Nanobody variants against an acyl carrier protein

The target was an acyl carrier protein from Gammaproteobacteria, or possibly one domain of it.

Target sequence: MIKANDLWSLMAQADIDVEASEANTEKTFSELGLDSLDVFNFFVEVDTEYGVVVADDEFEALNTLEKVAQRINQSSAA

Starting nanobody, numbered sequentially along the chain: EVQLVESGGGLVQAGGSLRLSCVASGITIEDRPLAWYRQPPGNERDWVATIGRRRTNYADSVKGRFTVSRDNAKNTLYLQMNSLEPEDTATYYCWDHRNQIWGQGTLVTVSS

This is the structural model for those sequences.
């Protein structure tokens, strides 16, 4: 099981400049200041690390680190 | 042939300090995002800190006590740990996401 905090390393890989905190894991990527390229690059790193492919039409539903962590955990359970 | 080698672990009393090193070969650490993780005995590996190009991020549990730095000339990543607590007892690993490579780990034991 991964936690939302594990995903801050992927933000760094995508060269995204956001301060890590527990509260920020619950904010939307838009609230954190990510643009569409940032979000795309972040999900590339999710695929690299966890093998989870997130389609463009899922970005609105998976718009916080908490939700992305849940999605990753659901995929490993399958 | 990418390799990460951690060192500097040991036994330290609560309230003490310790500096861990991660020497890299096969990659250049300058401007490269690298992370520290730790695995407490019998538990899962937990994220500790990530040094990126523009920002170093820390887990809330270590903020203000741990500092990550790098020495590009020595191709070495450091983790300075201050105000250590028994809960910090773990094997500490450095991690390179790009190559999916862990170091061998270095054990830190914090006694009360």
């Amino acid at each position: 099981m991964i936690k939302a905090n594990d995903l801050w390393s992927l933000m760094a890989q995508a060269d995204i400049d956001v301060e890590a905190s527990e509260a920020n894991t619950e904010k939307t990527f838009s609230e954190l200041g990510l643009d569409s390229l940032d979000v795309f690059n972040f999900f590339v790193e999710v695929d690299t690390e966890y093998g989870v492919v997130v389609a463009d039409d899922e970005f609105e539903a998976l718009n916080t680190l908490e939700k992305v962590a849940q999605r990753i955990n659901q995929s490993s359970a399958a | 042939e990418v390799q990460l080698v951690e060192s500097g672990g040991g036994l330290v009393q609560a309230g003490g300090s310790l500096r861990l090193s991660c020497v890299a070969s096969g990659i250049t650490i300058e401007d490269r995002p690298l992370a520290w993780y730790r695995q407490p005995p019998g538990n899962e590996r937990d994220w500790v800190a990530t040094i990126g190009r523009r920002r170093t991020n820390y887990a809330d549990s270590v903020k203000g006590r741990f500092t990550v730095s790098r020495d590009n000339a020595k191709n070495t990543l450091y983790l300075q740990m201050n105000s250590l607590e028994p809960e910090d007892t773990a094997t500490y690993y450095c991690w390179d996401h790009r190559n999916q490579i862990w170091g061998q780990g270095t054990l830190v034991t914090v006694s009360s």

All structures and effects described here were computed by a predictive model, and no binding was measured.

The replacement p.Arg55Ala, in CDR2 of the starting nanobody, was predicted to diminish binding sharply. Arg55 had formed a salt bridge with target Asp17 and lain against Val18 and Glu19. The alanine variant could not be placed reliably, suggesting that this acidic target loop needed the long, positive side chain. The starting design remained the parent.

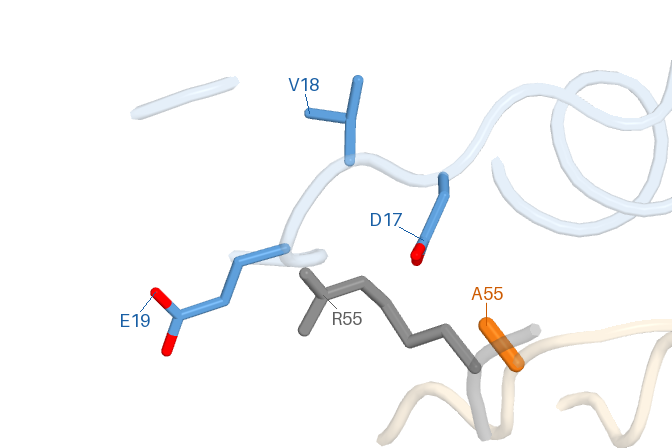
Close-up of p.Arg55Ala with target Asp17, Val18 and Glu19, showing the old side chain in gray, the new one in orange and target residues in blue. Only one of the repeated predictions is pictured each time, with dashes for its possible hydrogen bonds; only those that persist from model to model count as bonds in the text.

With p.His97Leu in CDR3, predicted affinity was much lower. His97 had touched target Leu10, Gln13 and Glu49 and hydrogen-bonded to Glu45 and Glu49. Leucine cannot form those bonds, which may have mattered in this background. No dependable binding mode emerged, and the replacement was dropped.

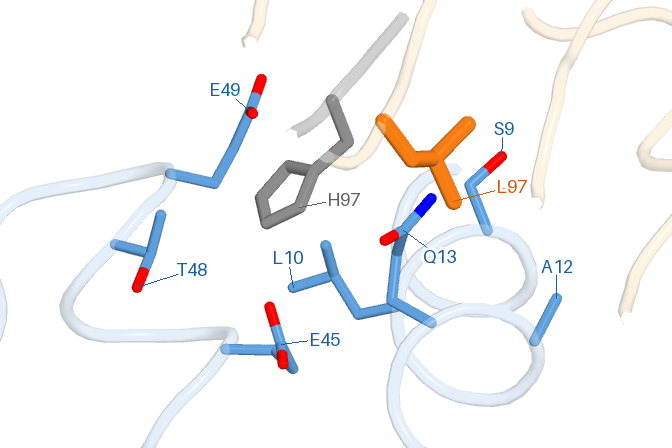
Position 97 in p.His97Leu, overlaid on the parent's pose, with target Leu10, Gln13, Glu45 and Glu49.

The CDR2 variant p.Arg54Ile was predicted to bind more tightly and became the parent. Arg54 had made a salt bridge and a backbone hydrogen bond with target Asp15 and touched Asp17, whereas isoleucine simply rested against both aspartates. Elsewhere, binder Asp60 gained contact with target Ser21, and binder Trp47 lost its hydrogen bond to Ser9. The contacts did not clearly explain the gain, although neighboring Arg53 may already have supplied enough charge for Asp15.

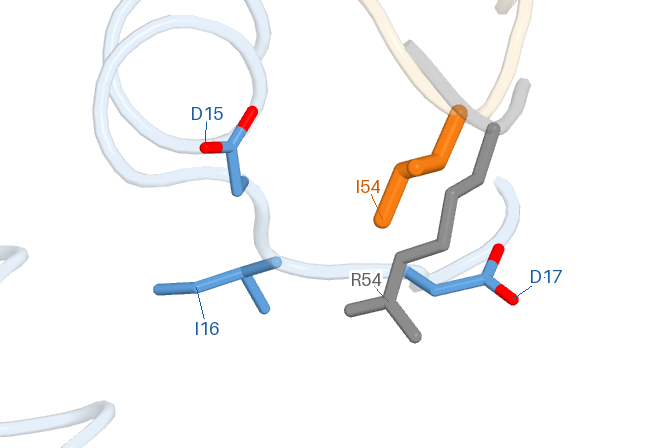
Close-up of p.Arg54Ile with target Asp15, Ile16 and Asp17.

In CDR1, p.Pro33Tyr was predicted to be strongly deleterious. Pro33 had sat against Ala12 and Gln13 on a target helix. The variant's position on the target was uncertain, perhaps because an aromatic ring was too bulky for that space. Proline was retained.

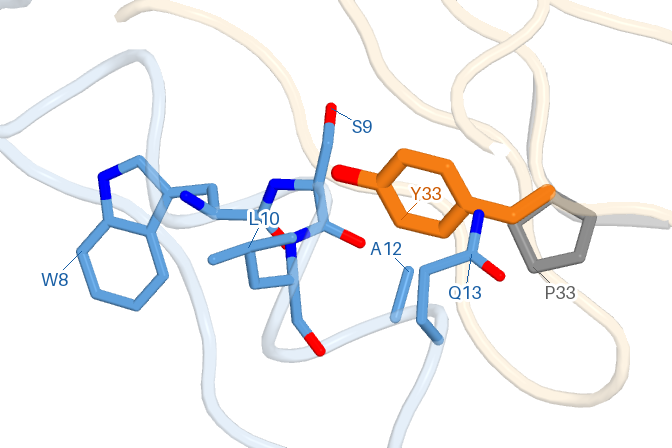
The p.Pro33Tyr variant superimposed on the parent's pose, near target Ser9, Ala12 and Gln13.

Predicted binding was greatly reduced by p.Gly52Leu + p.Asn57Asp, both in CDR2. Gly52 had only grazed target Ala12, while Asn57 had hydrogen-bonded to the backbone of Val18 and Ala20 and contacted Glu19 and Ala20. No convincing complex was obtained. Leucine may have crowded the helix, or aspartate may have been repelled by Glu19, but the two effects could not be separated. Neither replacement was kept.

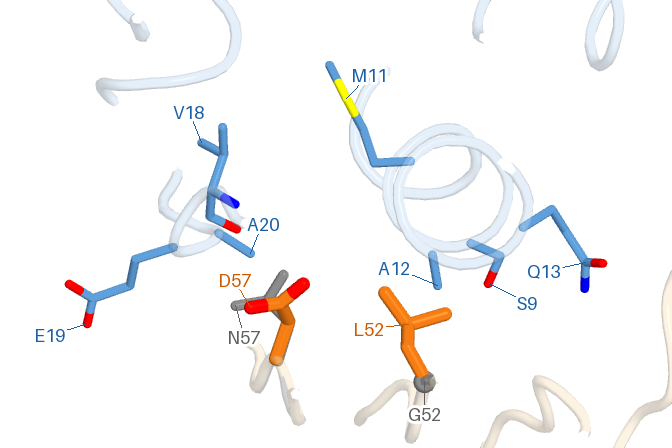
Overlay of p.Gly52Leu + p.Asn57Asp on the parent's pose, with target Ala12, Val18, Glu19 and Ala20.

The replacement p.Pro33Val was predicted to be beneficial and was carried forward. Valine touched target Ala12 and Gln13 just as proline had, so the contacts alone did not account for the improvement. A compact, branched side chain may have fitted the helix surface better, or removing proline may have relaxed the binder's loop.

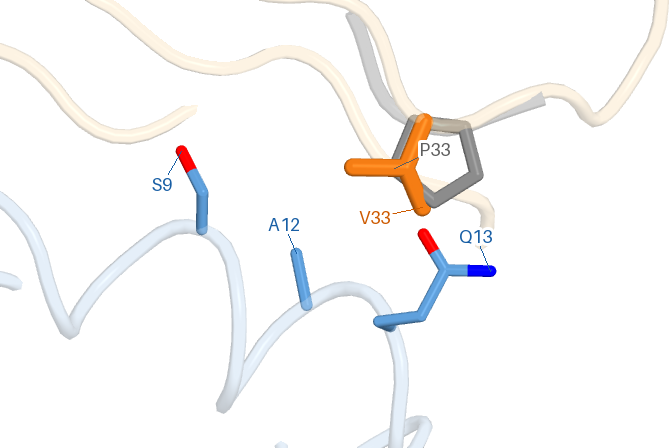
Close-up of p.Pro33Val against target Ser9, Ala12 and Gln13.

The variant p.Val33Pro + p.Arg53Leu was predicted to bind far more weakly and was set aside. Val33 had contacted target Ala12 and Gln13, and Arg53 in CDR2 had formed a salt bridge with Asp15. The variant had no well-defined placement. Because the previous parent had formed a modelled complex with Pro33 and differed from this variant only at position 53, losing the arginine was probably the main cause.

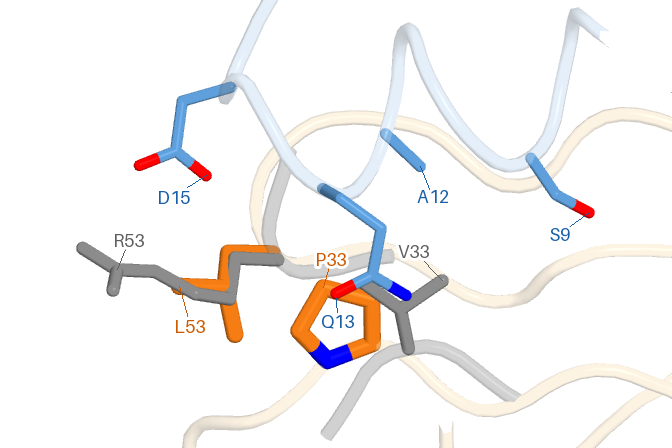
The p.Val33Pro + p.Arg53Leu replacements with target Ala12, Gln13 and Asp15.

Tested on the parent carrying Val33 and Ile54, p.His97Leu gave a much lower predicted affinity. Here His97 had touched and hydrogen-bonded to target Ser9. Leucine contacted Ser9, Leu10 and Glu49 but lacked the hydrogen bond, and the added packing apparently did not compensate in this setting. The parent was unchanged.

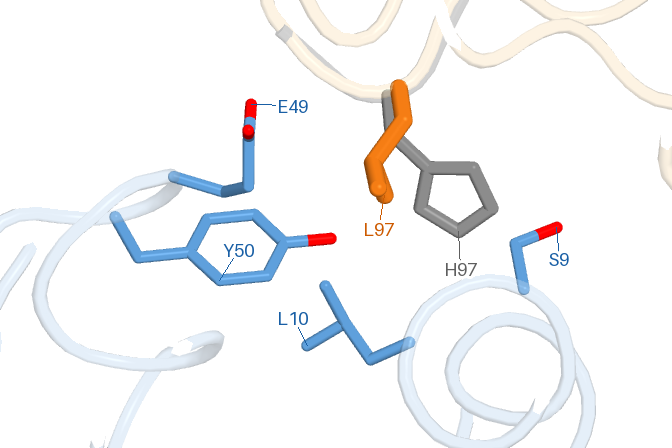
Close-up of p.His97Leu with target Ser9, Leu10 and Glu49, the parent overlaid on the variant's pose.

Predicted binding was reduced with p.Ile54Phe, so isoleucine stayed. Phenylalanine lay against the same target residues, Asp15 and Asp17, but binder Asp60 lost its contact with Ser21 and binder Lys63 lost a salt bridge with Glu19. The larger ring may have shifted the nanobody along the target loop.

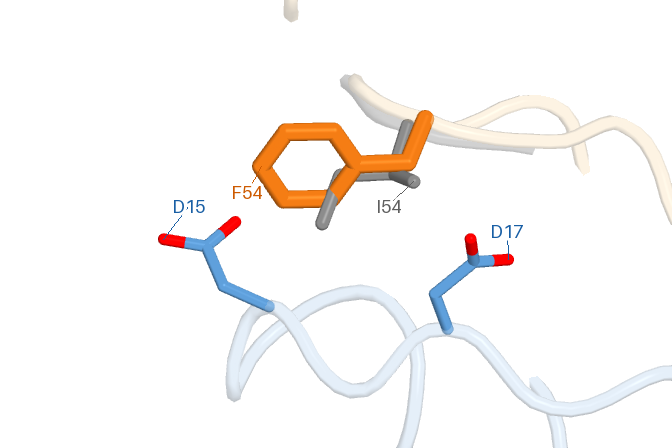
Position 54 in p.Ile54Phe beside target Asp15 and Asp17.

The replacement p.Asn57His was predicted to diminish binding substantially and was not adopted. Histidine kept the hydrogen bond to the backbone of target Val18 and still touched Ala20, but lost the bond to the Ala20 backbone and the contact with Glu19. Asparagine's small amide, which can both donate and accept hydrogen bonds, appeared better shaped to bridge the two backbone sites.

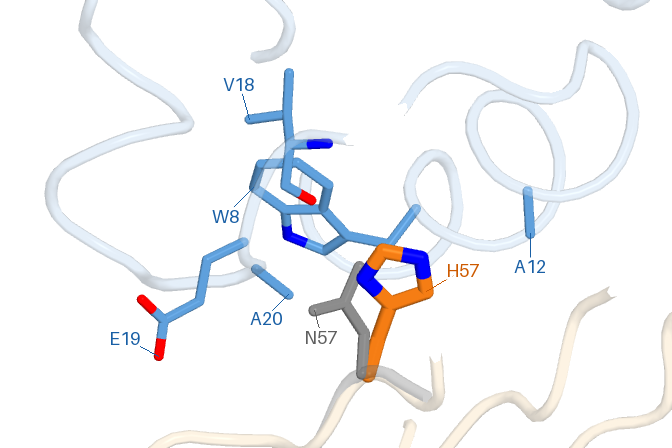
Close-up of p.Asn57His with target Val18, Glu19 and Ala20.

For p.Arg55Ile, predicted affinity was far lower. The salt bridge to target Asp17 and the contacts with Val18 and Glu19 disappeared, and the nanobody adopted a different pose in which Ile55 touched Asp15. Together with the alanine result, this suggested that hydrophobic bulk could not substitute for arginine's charge and reach. Arg55 was retained.

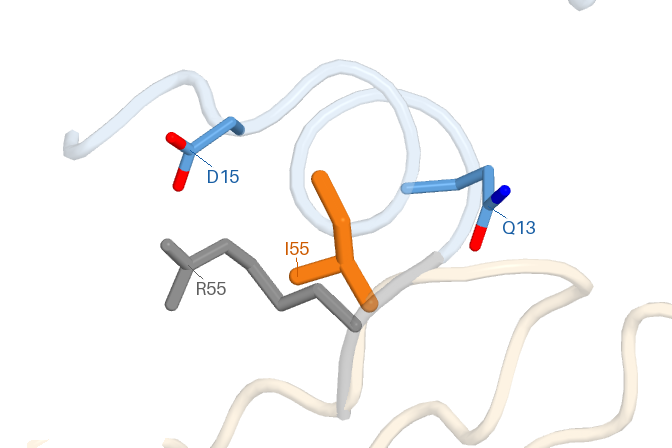
The p.Arg55Ile replacement with target Gln13 and Asp15, the parent superimposed on the variant's pose.

Combining p.Ala35Gln + p.Asn57Ser was predicted to be highly deleterious. Ala35 in CDR1 had made only marginal contact with target Ser9, while Asn57 had held the backbone of Val18 and Ala20. The model settled on no reliable arrangement. Serine may have been too short to span those sites, or glutamine too large beside Ser9. Both were discarded.

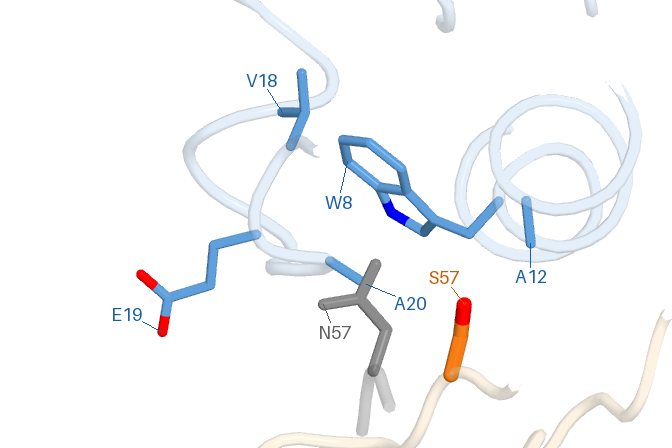
Position 57 of p.Ala35Gln + p.Asn57Ser with target Val18, Glu19 and Ala20.

The CDR2 variant p.Thr50His was predicted to bind much more weakly. Thr50 had nestled against target Ser9 and hydrogen-bonded to it. With histidine the complex was poorly defined, possibly because the ring could not fit where the short hydroxyl-bearing side chain had. The parent kept threonine.

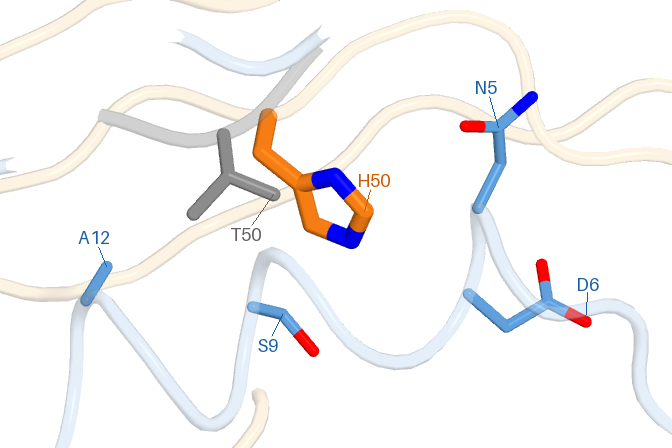
Close-up of p.Thr50His with target Asn5, Asp6, Ser9 and Ala12.

The CDR3 pair p.His97Leu + p.Gln100Ala was predicted to boost binding and became the parent. Leu97 exchanged histidine's hydrogen bond to target Ser9 for packing across Ser9, Gln13 and Glu49. Gln100 had hydrogen-bonded to Glu49, whereas alanine made no consistent contact. Binder Glu44, in the framework, gained a salt bridge with target Lys3. Since p.His97Leu alone had greatly reduced predicted binding on the same parent, Ala100 made the difference, perhaps by freeing CDR3 to seat the leucine. The alanine was not tested alone, so the contribution of leucine remained unknown.

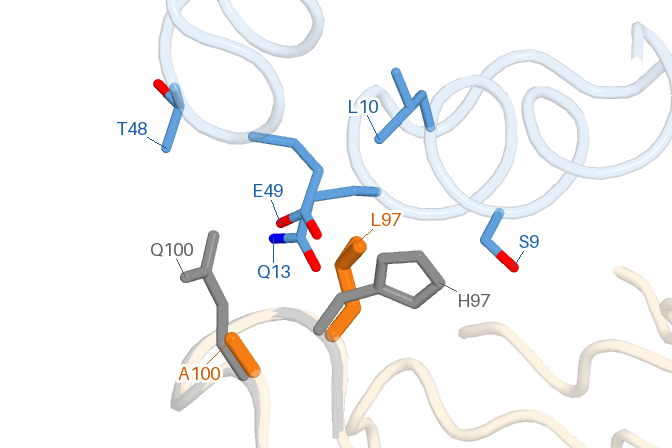
The p.His97Leu + p.Gln100Ala replacements with target Ser9, Gln13 and Glu49.

With p.Val33Ala + p.Asn57Gln, predicted binding was greatly reduced, and the parent stood. Val33 had by now been touching target Ser9 as well as Ala12 and Gln13, and Asn57 had kept its backbone bonds to Val18 and Ala20. The variant could not be positioned with confidence. Alanine may have left a gap, or glutamine's extra length may have misplaced the amide.

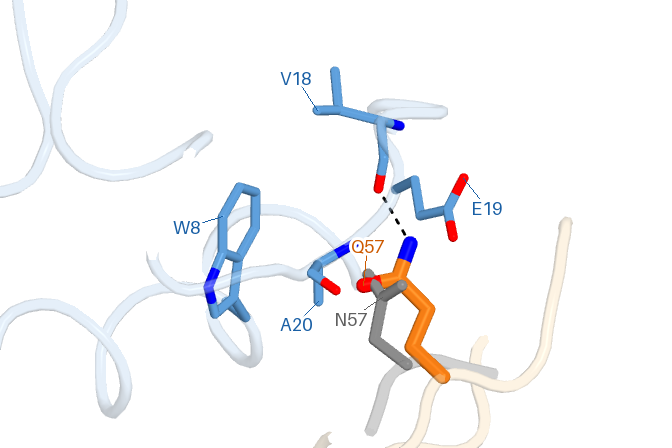
Position 57 of p.Val33Ala + p.Asn57Gln with target Trp8, Val18, Glu19 and Ala20.

Predicted affinity was much lower for p.Val33Phe + p.Arg53Asp, which gave no trustworthy complex and was dropped. Val33 had fitted against target Ser9, Ala12 and Gln13, while Arg53 had bonded to the Gln13 backbone and paired with Asp15. Either change could have been responsible, since phenylalanine recalled the bulky tyrosine tried earlier and aspartate would face a like charge.

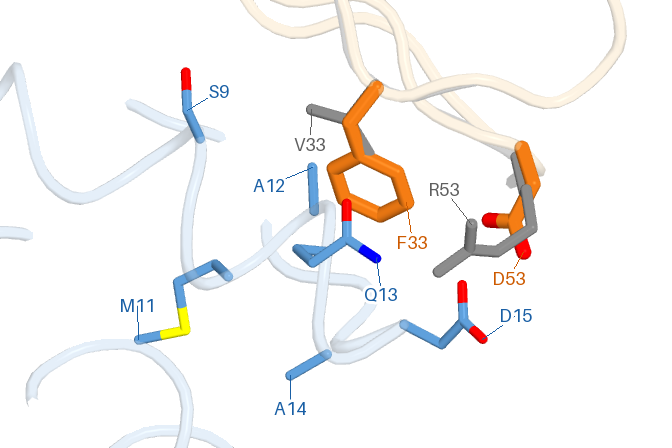
Overlay of p.Val33Phe + p.Arg53Asp on the parent's pose, with target Ser9, Ala12, Gln13 and Asp15.

The replacement p.Asn57Gly was predicted to diminish binding severely and was not kept. It removed the side chain that had engaged target Val18, Glu19 and Ala20, leaving the binding mode unresolved. Lost hydrogen bonds, perhaps with added flexibility, were the likely explanation.

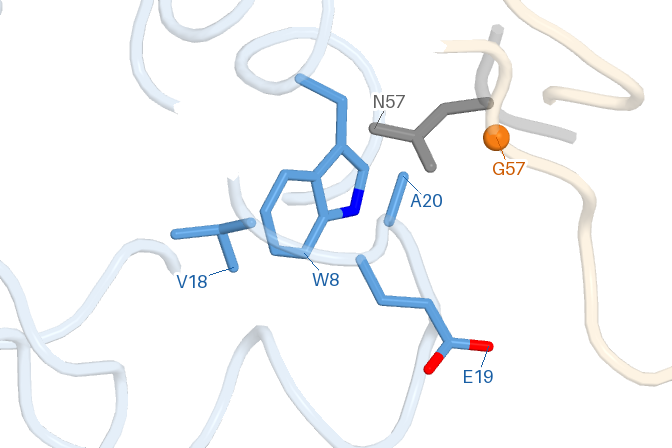
Close-up of p.Asn57Gly with target Trp8, Val18, Glu19 and Ala20.

The best design overall carried p.Pro33Val + p.Arg54Ile + p.His97Leu + p.Gln100Ala. It was predicted to bind far more tightly than the starting nanobody, with a confidently modelled interface.

Final sequence: EVQLVESGGGLVQAGGSLRLSCVASGITIEDRVLAWYRQPPGNERDWVATIGRIRTNYADSVKGRFTVSRDNAKNTLYLQMNSLEPEDTATYYCWDLRNAIWGQGTLVTVSS

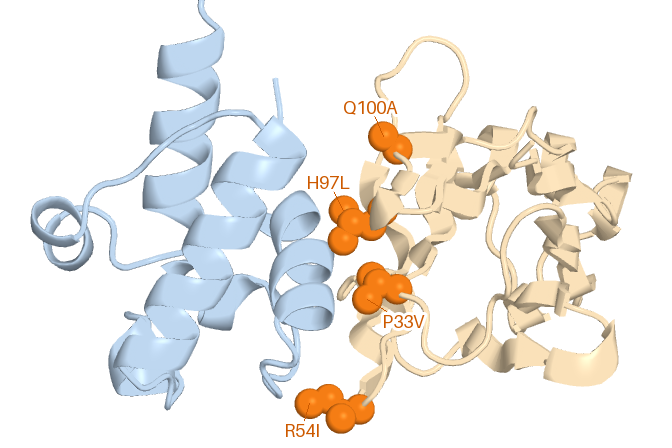
The whole final complex, with the target in pale blue, the nanobody in pale orange and side chains that differ from the start as orange spheres.

Along the target's acidic loop, the predictions favored binder Arg53 at Asp15, Arg55 at Asp17 and Asn57 on the backbone of Val18 and Ala20, with isoleucine preferred over arginine or phenylalanine at position 54. Against the helix bearing target Ser9, Ala12 and Gln13, they favored a compact hydrophobic Val33 and a small hydrogen-bonding Thr50. Leu97 was favored only in company with Ala100.

Other binder residues supported the modelled interface but were never varied. Glu44 and Asp46 paired with target Lys3, Lys63 with Glu19 and Arg98 with Glu45, while Tyr37 hydrogen-bonded to Asp6 and Trp47 covered Asn5, Trp8 and Ala20. The predictions argued against removing the positive charge at binder positions 53 or 55, replacing Asn57, or placing bulky rings at positions 33, 50 or 54.